The target is TsaE, a bacterial tRNA threonylcarbamoyladenosine biosynthesis protein: MKLAEKNMSTNWVSHSVADTHKLAGSIASYIRPGDVLALCGTLASGKTTFVQGLCKSLGVSAPVNSPTFTLINEYSGKFPIYHFDCYRLESEEELFSLGYEEYFYGEGVVLIEWADRIRSLLPDYSIALTFHHDFSQETSRKIILECQDARQELCDSLL

The starting design is a 66-residue minibinder: PSIVEAFRELLEELRDWRLSYFSTRAGPNEVILVLIAEGPEVRQIHVFMVNDEQARRMVALVERAR

A model of the two together, with the target as the first chain:
Amino acid sequence: MKLAEKNMSTNWVSHSVADTHKLAGSIASYIRPGDVLALCGTLASGKTTFVQGLCKSLGVSAPVNSPTFTLINEYSGKFPIYHFDCYRLESEEELFSLGYEEYFYGEGVVLIEWADRIRSLLPDYSIALTFHHDFSQETSRKIILECQDARQELCDSLL
Amino acid sequence: PSIVEAFRELLEELRDWRLSYFSTRAGPNEVILVLIAEGPEVRQIHVFMVNDEQARRMVALVERAR
């Protein structure tokens, strides 16, 4: 298993859907073709809300929803966007059969919900966002961003 | 509901979409069935890991829907 070398970290607290969309919009300004965003966190932690905000900021007009089965939604925006949801993934063979490497190492932008289920397959340059539910405040979420130091601008964008 | 019935329900939701599919063997009695659905602005790829009998029934369903 290849260890990810993520040396940069920052965090953000969101109190609403609008806050999460604002964070997504800030990150969207720095997203490049080929980027892979790994989204981790519990159910109802804000991952899909973040994806919706990010896709909107990247020019997607189609409805953005989490898939029902282990599948890929492909959207057209500023560049191709590949939205994976690994919640129901039963075997890595499902990803191998889809040719996941063409997506992860290609020129589109990859958004992976429940990415911790496939941690060993993530590129070491992937950008990790971990969503934590704040149980003391119903609408509050803590979002931790981790990336390689070569992508420091992502962490700086959240300051 | 069973995986075959869930697949039938999905096909009903996608009745106006352009459908294609393929399958590949993943193990002795394990088949991965991939359904590709193309809508006006989005392309969806649905993946099912099923046994031989389930795969046969699901292929028959998608062929009827095409």
């Amino acid at each position: 298993m290849k260890l990810a070398e993520k040396n940069m970290s920052t965090n953000w607290v969101s109190h609403s859907v609008a806050d999460t969309h604002k964070l997504a919009g800030s990150i969207a300004s720095y997203i490049r073709p080929g980027d892979v965003l790994a989204l981790c966190g519990t159910l109802a932690s804000g991952k899909t809300t973040f994806v919706q905000g990010l896709c909107k900021s990247l020019g997607v007009s189609a409805p953005v929803n989490s898939p029902t089965f282990t599948l890929i939604n492909e959207y057209s925006g500023k560049f191709p966007i590949y939205h994976f949801d690994c919640y129901r993934l039963e075997s890595e063979e499902e990803l191998f059969s889809l040719g996941y490497e063409e997506y992860f190492y290609g020129e589109g932008v990859v958004l992976i919900e429940w990415a911790d289920r496939i941690r060993s397959l993530l590129p070491d340059y992937s950008i990790a966002l971990t969503f934590h539910h704040d149980f003391s405040q119903e609408t509050s979420r803590k979002i931790i961003l981790e990336c390689q130091d070569a992508r420091q601008e992502l962490c700086d964008s959240l300051l | 509901p069973s995986i075959v019935e869930a697949f039938r329900e999905l096909l009903e939701e996608l009745r106006d979409w352009r459908l294609s599919y393929f399958s590949t063997r993943a193990g002795p009695n394990e088949v991965i069935l991939v359904l590709i659905a193309e809508g006006p602005e989005v392309r969806q790829i649905h993946v099912f890991m099923v046994n031989d009998e389930q795969a046969r029934r699901m292929v028959a369903l998608v062929e009827r829907a095409r």

The site combines the target's strand L71–Y75, loop residues including S61 and F69, and a helical patch of E93, E94, S97 and L98. The binder's third strand pairs with the target strand, its second faces the patch, and its first helix reaches F69.

All structures and outcomes here come from prediction, and real binding may differ. Each design is made from, and compared with, the reference: the best so far, initially the starting design.

## Design 1: positions 32 and 42

Problem: What does I32->D + V42->H do?

Solution: Predicted binding is greatly reduced, with no reliable pose. In the reference, binder I32 lies against target E93, E94 and S97, and loop residue V42 against target Y75. Aspartate may be repelled by those glutamates, though histidine could also contribute.

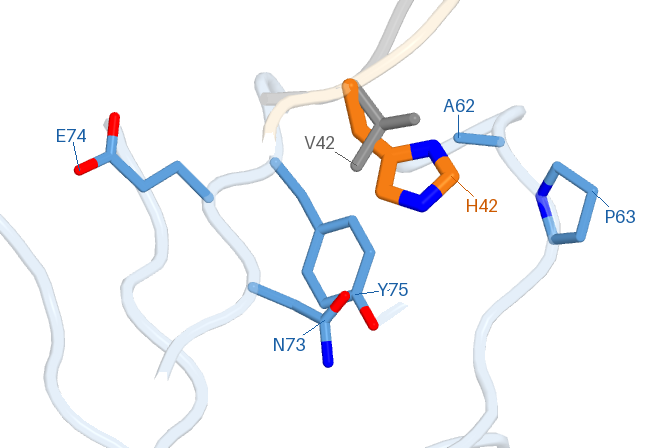
V42->H near target N73, E74 and Y75, with the old side chain gray, the new orange and target residues blue. Each close-up shows one of several predicted models, with close polar atoms joined by dashes; the discussion ignores those that don't recur across predictions.

## Design 2: the second strand

Problem: How does the larger pair I32->Y + V34->M fare?

Solution: It scores far below the reference and cannot be placed confidently. Both original side chains meet the target's helical patch, V34 at L98, so crowding is plausible.

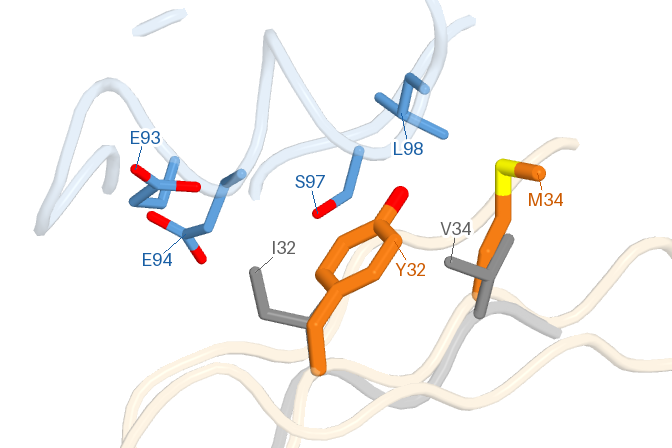
I32->Y + V34->M overlaid on the reference pose, by target E93, E94, S97 and L98.

## Design 3: positions 43 and 44

Problem: What follows from R43->Q + Q44->W in the third strand?

Solution: The calculation strongly disfavors it, leaving the pose uncertain. Glutamine cannot keep R43's salt bridge to target E74, while bulky tryptophan replaces a residue that only grazes target I72 and N73. Either could matter.

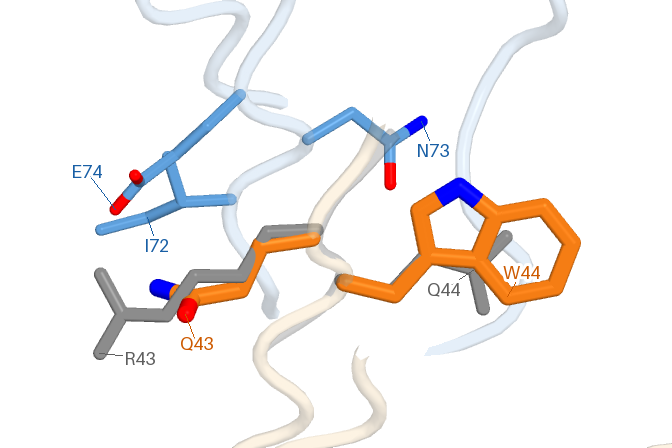
R43->Q + Q44->W overlaid on the reference pose, by target I72, N73 and E74.

## Design 4: positions 44 and 48

Problem: And Q44->V + F48->W, on the same strand?

Solution: This brings a large predicted loss and no dependable pose. Valine removes a polar side chain near target N73, and tryptophan may fit poorly where F48 rests on target F69.

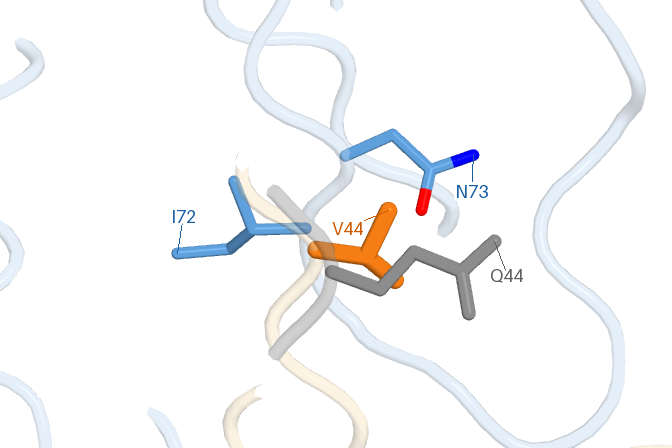
Q44->V beside target I72 and N73.

## Design 5: position 45

Problem: Does shortening a side chain with I45->V matter?

Solution: Predicted binding is essentially unchanged, and the reference stays. Valine keeps isoleucine's packing on target I72 and L98 and its backbone hydrogen bonding to I72, which now extends to L71. The extra carbon appears dispensable.

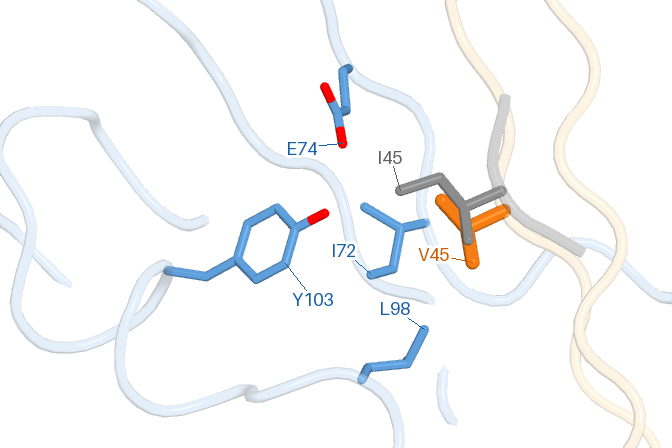
I45->V among target I72, E74, L98 and Y103.

## Design 6: positions 32 and 49

Problem: What about the polar pair I32->H + M49->N?

Solution: It is predicted to bind far worse, and its placement is unclear. Binder I32 and M49 both lean on target E94, with M49 also touching S91. Polar replacements may cover this surface less well.

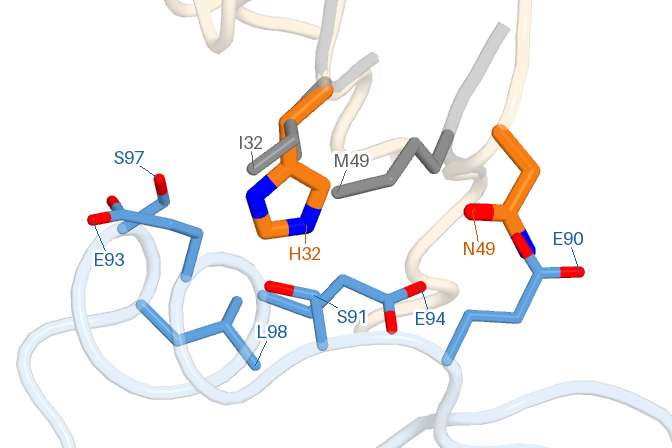
I32->H + M49->N overlaid on the reference pose, by target S91, E93, E94 and S97.

## Design 7: positions 10 and 43

Problem: How does L10->F + R43->M, in helix and strand, compare?

Solution: It scores below the reference. Binder F10 newly reaches target F69. M43 keeps the backbone bond and packing with target E74 but loses the salt bridge. Removing the positive charge may be costly, but so may the larger helix residue.

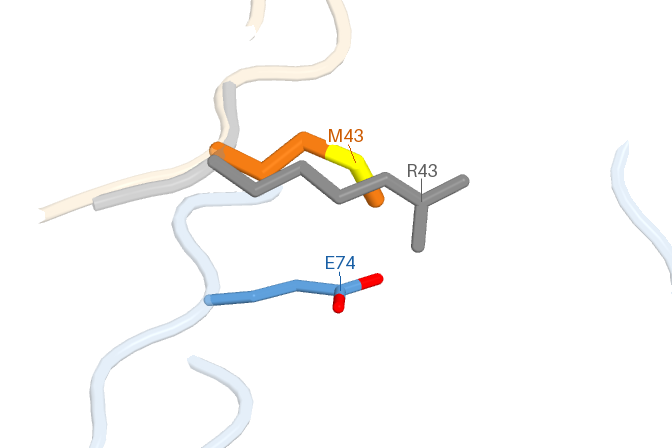
R43->M beside target E74.

## Design 8: positions 24 and 45

Problem: What happens with T24->A + I45->L?

Solution: The prediction is about level, so neither substitution is kept. Binder position 24, in the first strand, only brushes target S97 either way. L45 lets go of target L98 but holds I72 and the strand pairing, which apparently suffices.

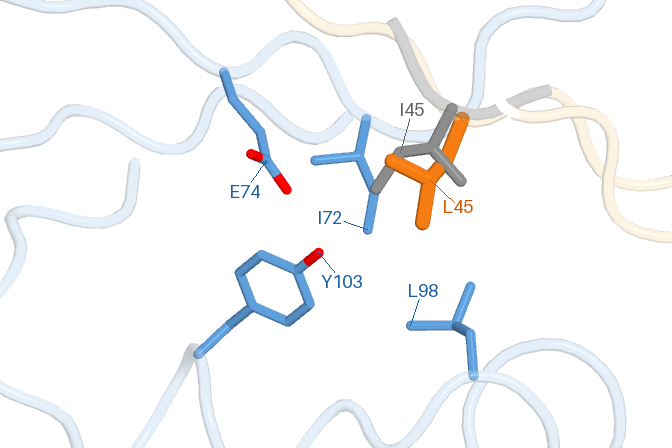
I45->L among target I72, E74, L98 and Y103.

## Design 9: positions 42 and 47

Problem: How do two valine replacements, V42->D + V47->L, fare?

Solution: Predicted binding falls sharply, and no trustworthy pose emerges. Aspartate puts charge where binder V42 meets target Y75, and leucine adds bulk where V47 meets target E94 and L98. Their effects cannot be separated.

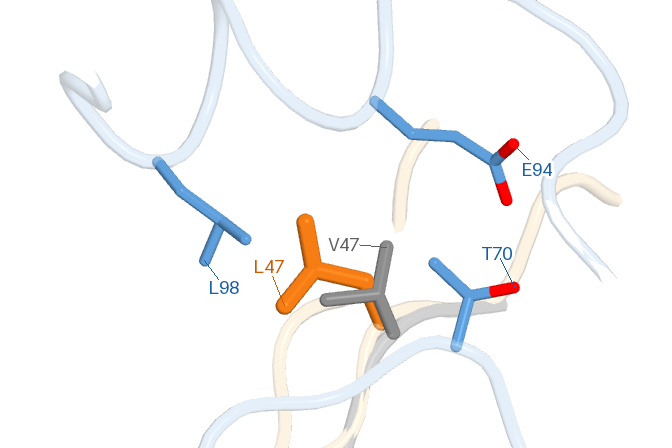
V47->L overlaid on the reference pose, by target T70, E94 and L98.

## Design 10: positions 41 and 48

Problem: What results from E41->Q + F48->E?

Solution: The design is heavily disfavored by the calculation, with its pose unresolved. Glutamine could in principle keep binder E41's hydrogen bond to target S61, so replacing F48's ring with a charge beside target F69 seems the likelier cause.

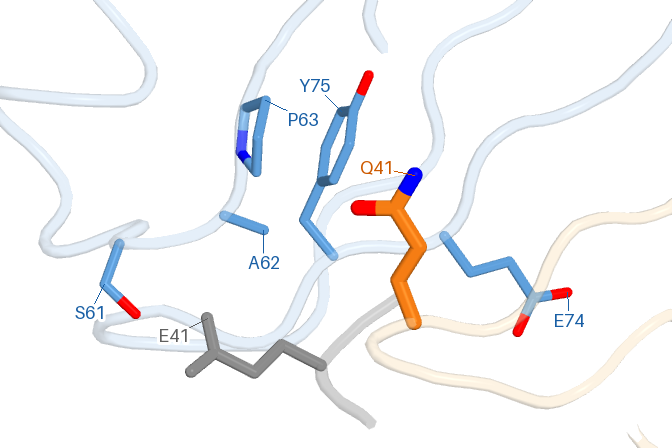
E41->Q overlaid on the reference pose, by target S61, A62 and P63.

## Design 11: positions 32 and 45

Problem: Where does I32->A + I45->L land?

Solution: Predicted binding is reduced. Binder A32 loses target E93 and E94 and merely skims S97. L45 keeps I72 and adds E74, while binder positions 34, 45 and 47 all leave target L98. Since leucine was tolerated in design 8, suspicion falls on alanine.

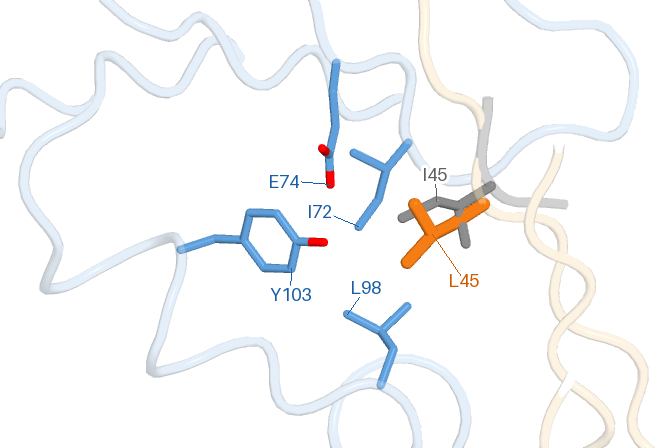
I45->L among target I72, E74, L98 and Y103.

## Design 12: the first strand

Problem: What does F22->Y + A26->I change?

Solution: Predicted binding is improved, making this the reference. Where F22 hardly reached target S97, tyrosine hydrogen-bonds to its backbone, presumably through the added hydroxyl. I26 reaches target E93, which alanine did not. Either may help, even as binder V34 and V47 lose target L98.

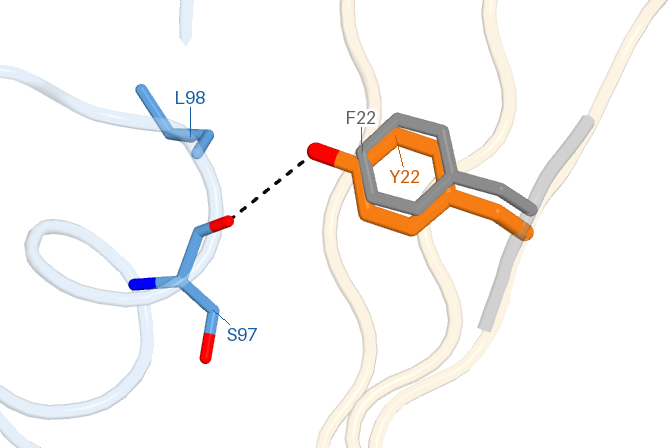
F22->Y beside target S97 and L98.

## Design 13: positions 46 and 49

Problem: How does H46->M + M49->P in the third strand compare?

Solution: It scores above the reference and replaces it. Methionine keeps histidine's packing on target F69 and T70 but drops the hydrogen bond to T70. P49 retains target E94 and trades S91 for E90. Nonpolar packing or a stiffer backbone might explain the predicted gain.

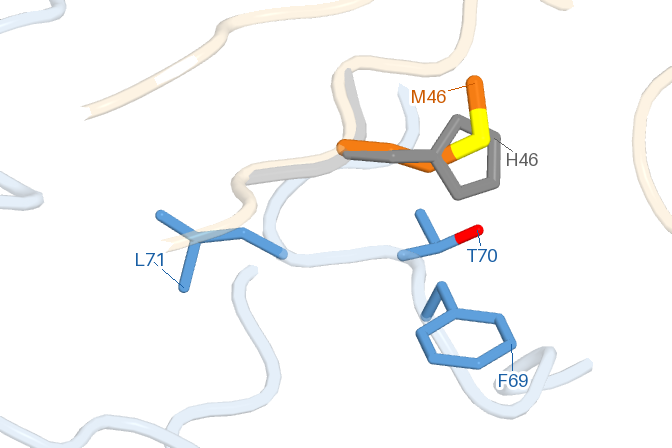
H46->M beside target F69, T70 and L71.

## Design 14: position 47

Problem: What does V47->P do within that strand?

Solution: The calculation favors it, and it becomes the reference. Proline touches target L71 and E94 just as valine did. Binder V42 gains target N73, while P49 loses E90. These shifts explain little; proline may hold the backbone in a suitable shape.

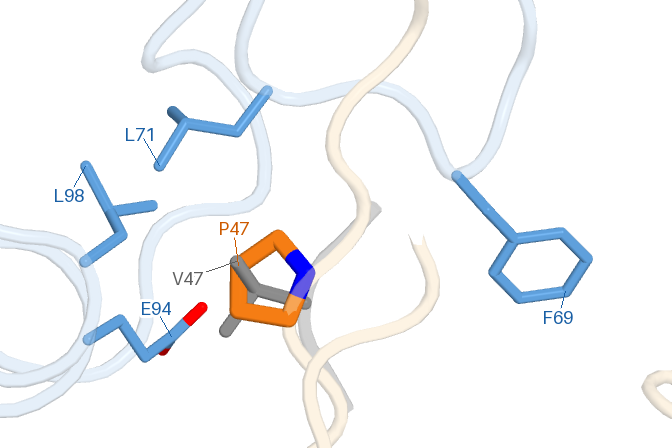
V47->P among target F69, L71, E94 and L98.

## Design 15: positions 34 and 41

Problem: What is the net effect of V34->M + E41->S?

Solution: Predicted binding holds about steady, and the reference stands. M34 gains packing on target S97 and L98, though binder I32 loses S97. Serine still touches target A62 but gives up glutamate's hydrogen bonds to S61 and the A62 backbone. The effects may cancel, or both be small.

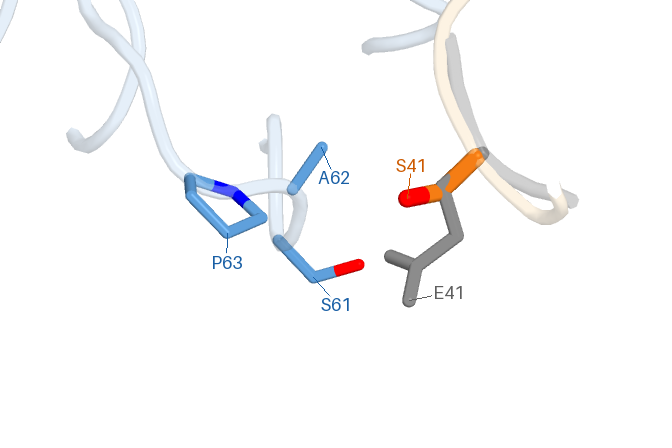
E41->S beside target S61, A62 and P63.

## Design 16: position 43

Problem: Is R43->K an even exchange?

Solution: It scores about the same and is not adopted. Lysine keeps the backbone bond and packing with target E74, without the salt bridge. Set beside design 7, this suggests that positive charge may matter more than the bridge itself.

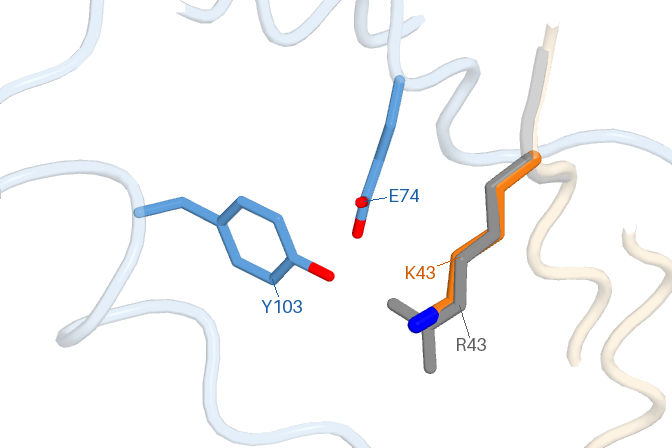
R43->K near target E74 and Y103.

## Design 17: positions 46 and 49 again

Problem: How does M46->Y + P49->H fare?

Solution: It is predicted to bind worse. Both keep their packing, and Y46 and H49 add hydrogen bonds to target T70 and S91 respectively. However, binder L10 loses target F69 as I3 gains it, and V42 loses target N73. The rings may shift the fit, or proline's rigidity may be missed.

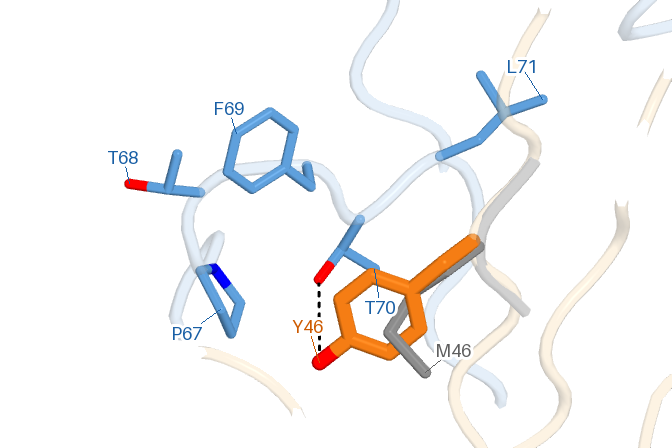
M46->Y near target P67, F69, T70 and L71.

## Design 18: positions 6 and 44

Problem: What do two phenylalanines, A6->F + Q44->F, bring?

Solution: They bring a large predicted loss. Binder F6 touches target F69 as alanine did, but F48 loses that contact, perhaps crowded out. F44 packs on target T70 and N73 without glutamine's hydrogen bond to N73, which may also cost.

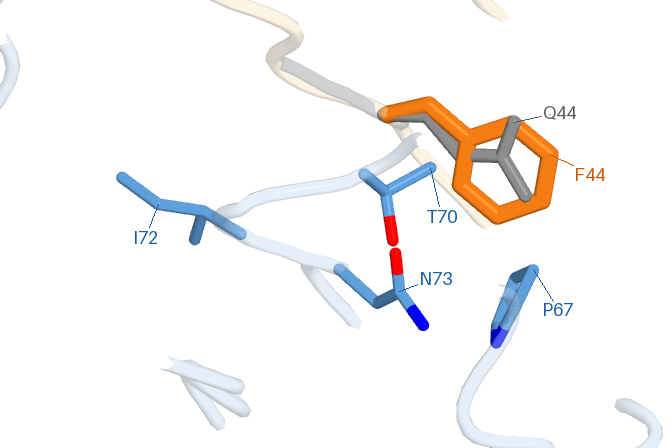
Q44->F near target P67, T70, I72 and N73.

## What the predictions favor

The best is design 14, carrying F22->Y + A26->I + H46->M + V47->P + M49->P. It scores far above the start and has a confidently predicted interface.

Its sequence is: PSIVEAFRELLEELRDWRLSYYSTRIGPNEVILVLIAEGPEVRQIMPFPVNDEQARRMVALVERAR

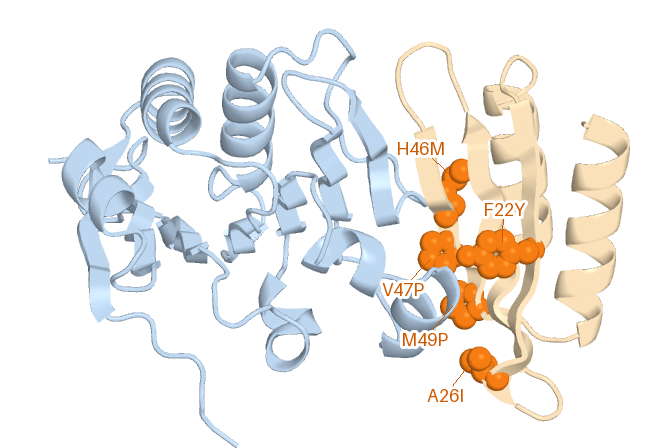
The final complex, with target pale blue, binder pale orange and side chains changed from the start as orange spheres.

Along the target strand, the predictions favor backbone pairing through binder positions 43 and 45, with arginine or lysine at 43 and isoleucine, valine or leucine at 45. V42 covers target Y75, and Q44 hydrogen-bonds to N73. Around target F69, they favor nonpolar packing from binder A6, L10, M46 and F48.

At the target's helical patch, they favor I32 for packing, Y22 for hydrogen bonding alongside I26, and prolines at 47 and 49 against E94. Of the adopted substitutions, only P47 is shown to help on its own.

Designs replacing I32, V42, Q44 or F48, or putting phenylalanine at 6 or 10, all score lower. These changes come only in pairs, so individual blame is uncertain, but the predictions favor avoiding them, especially acids at the packing positions and extra bulk around target F69.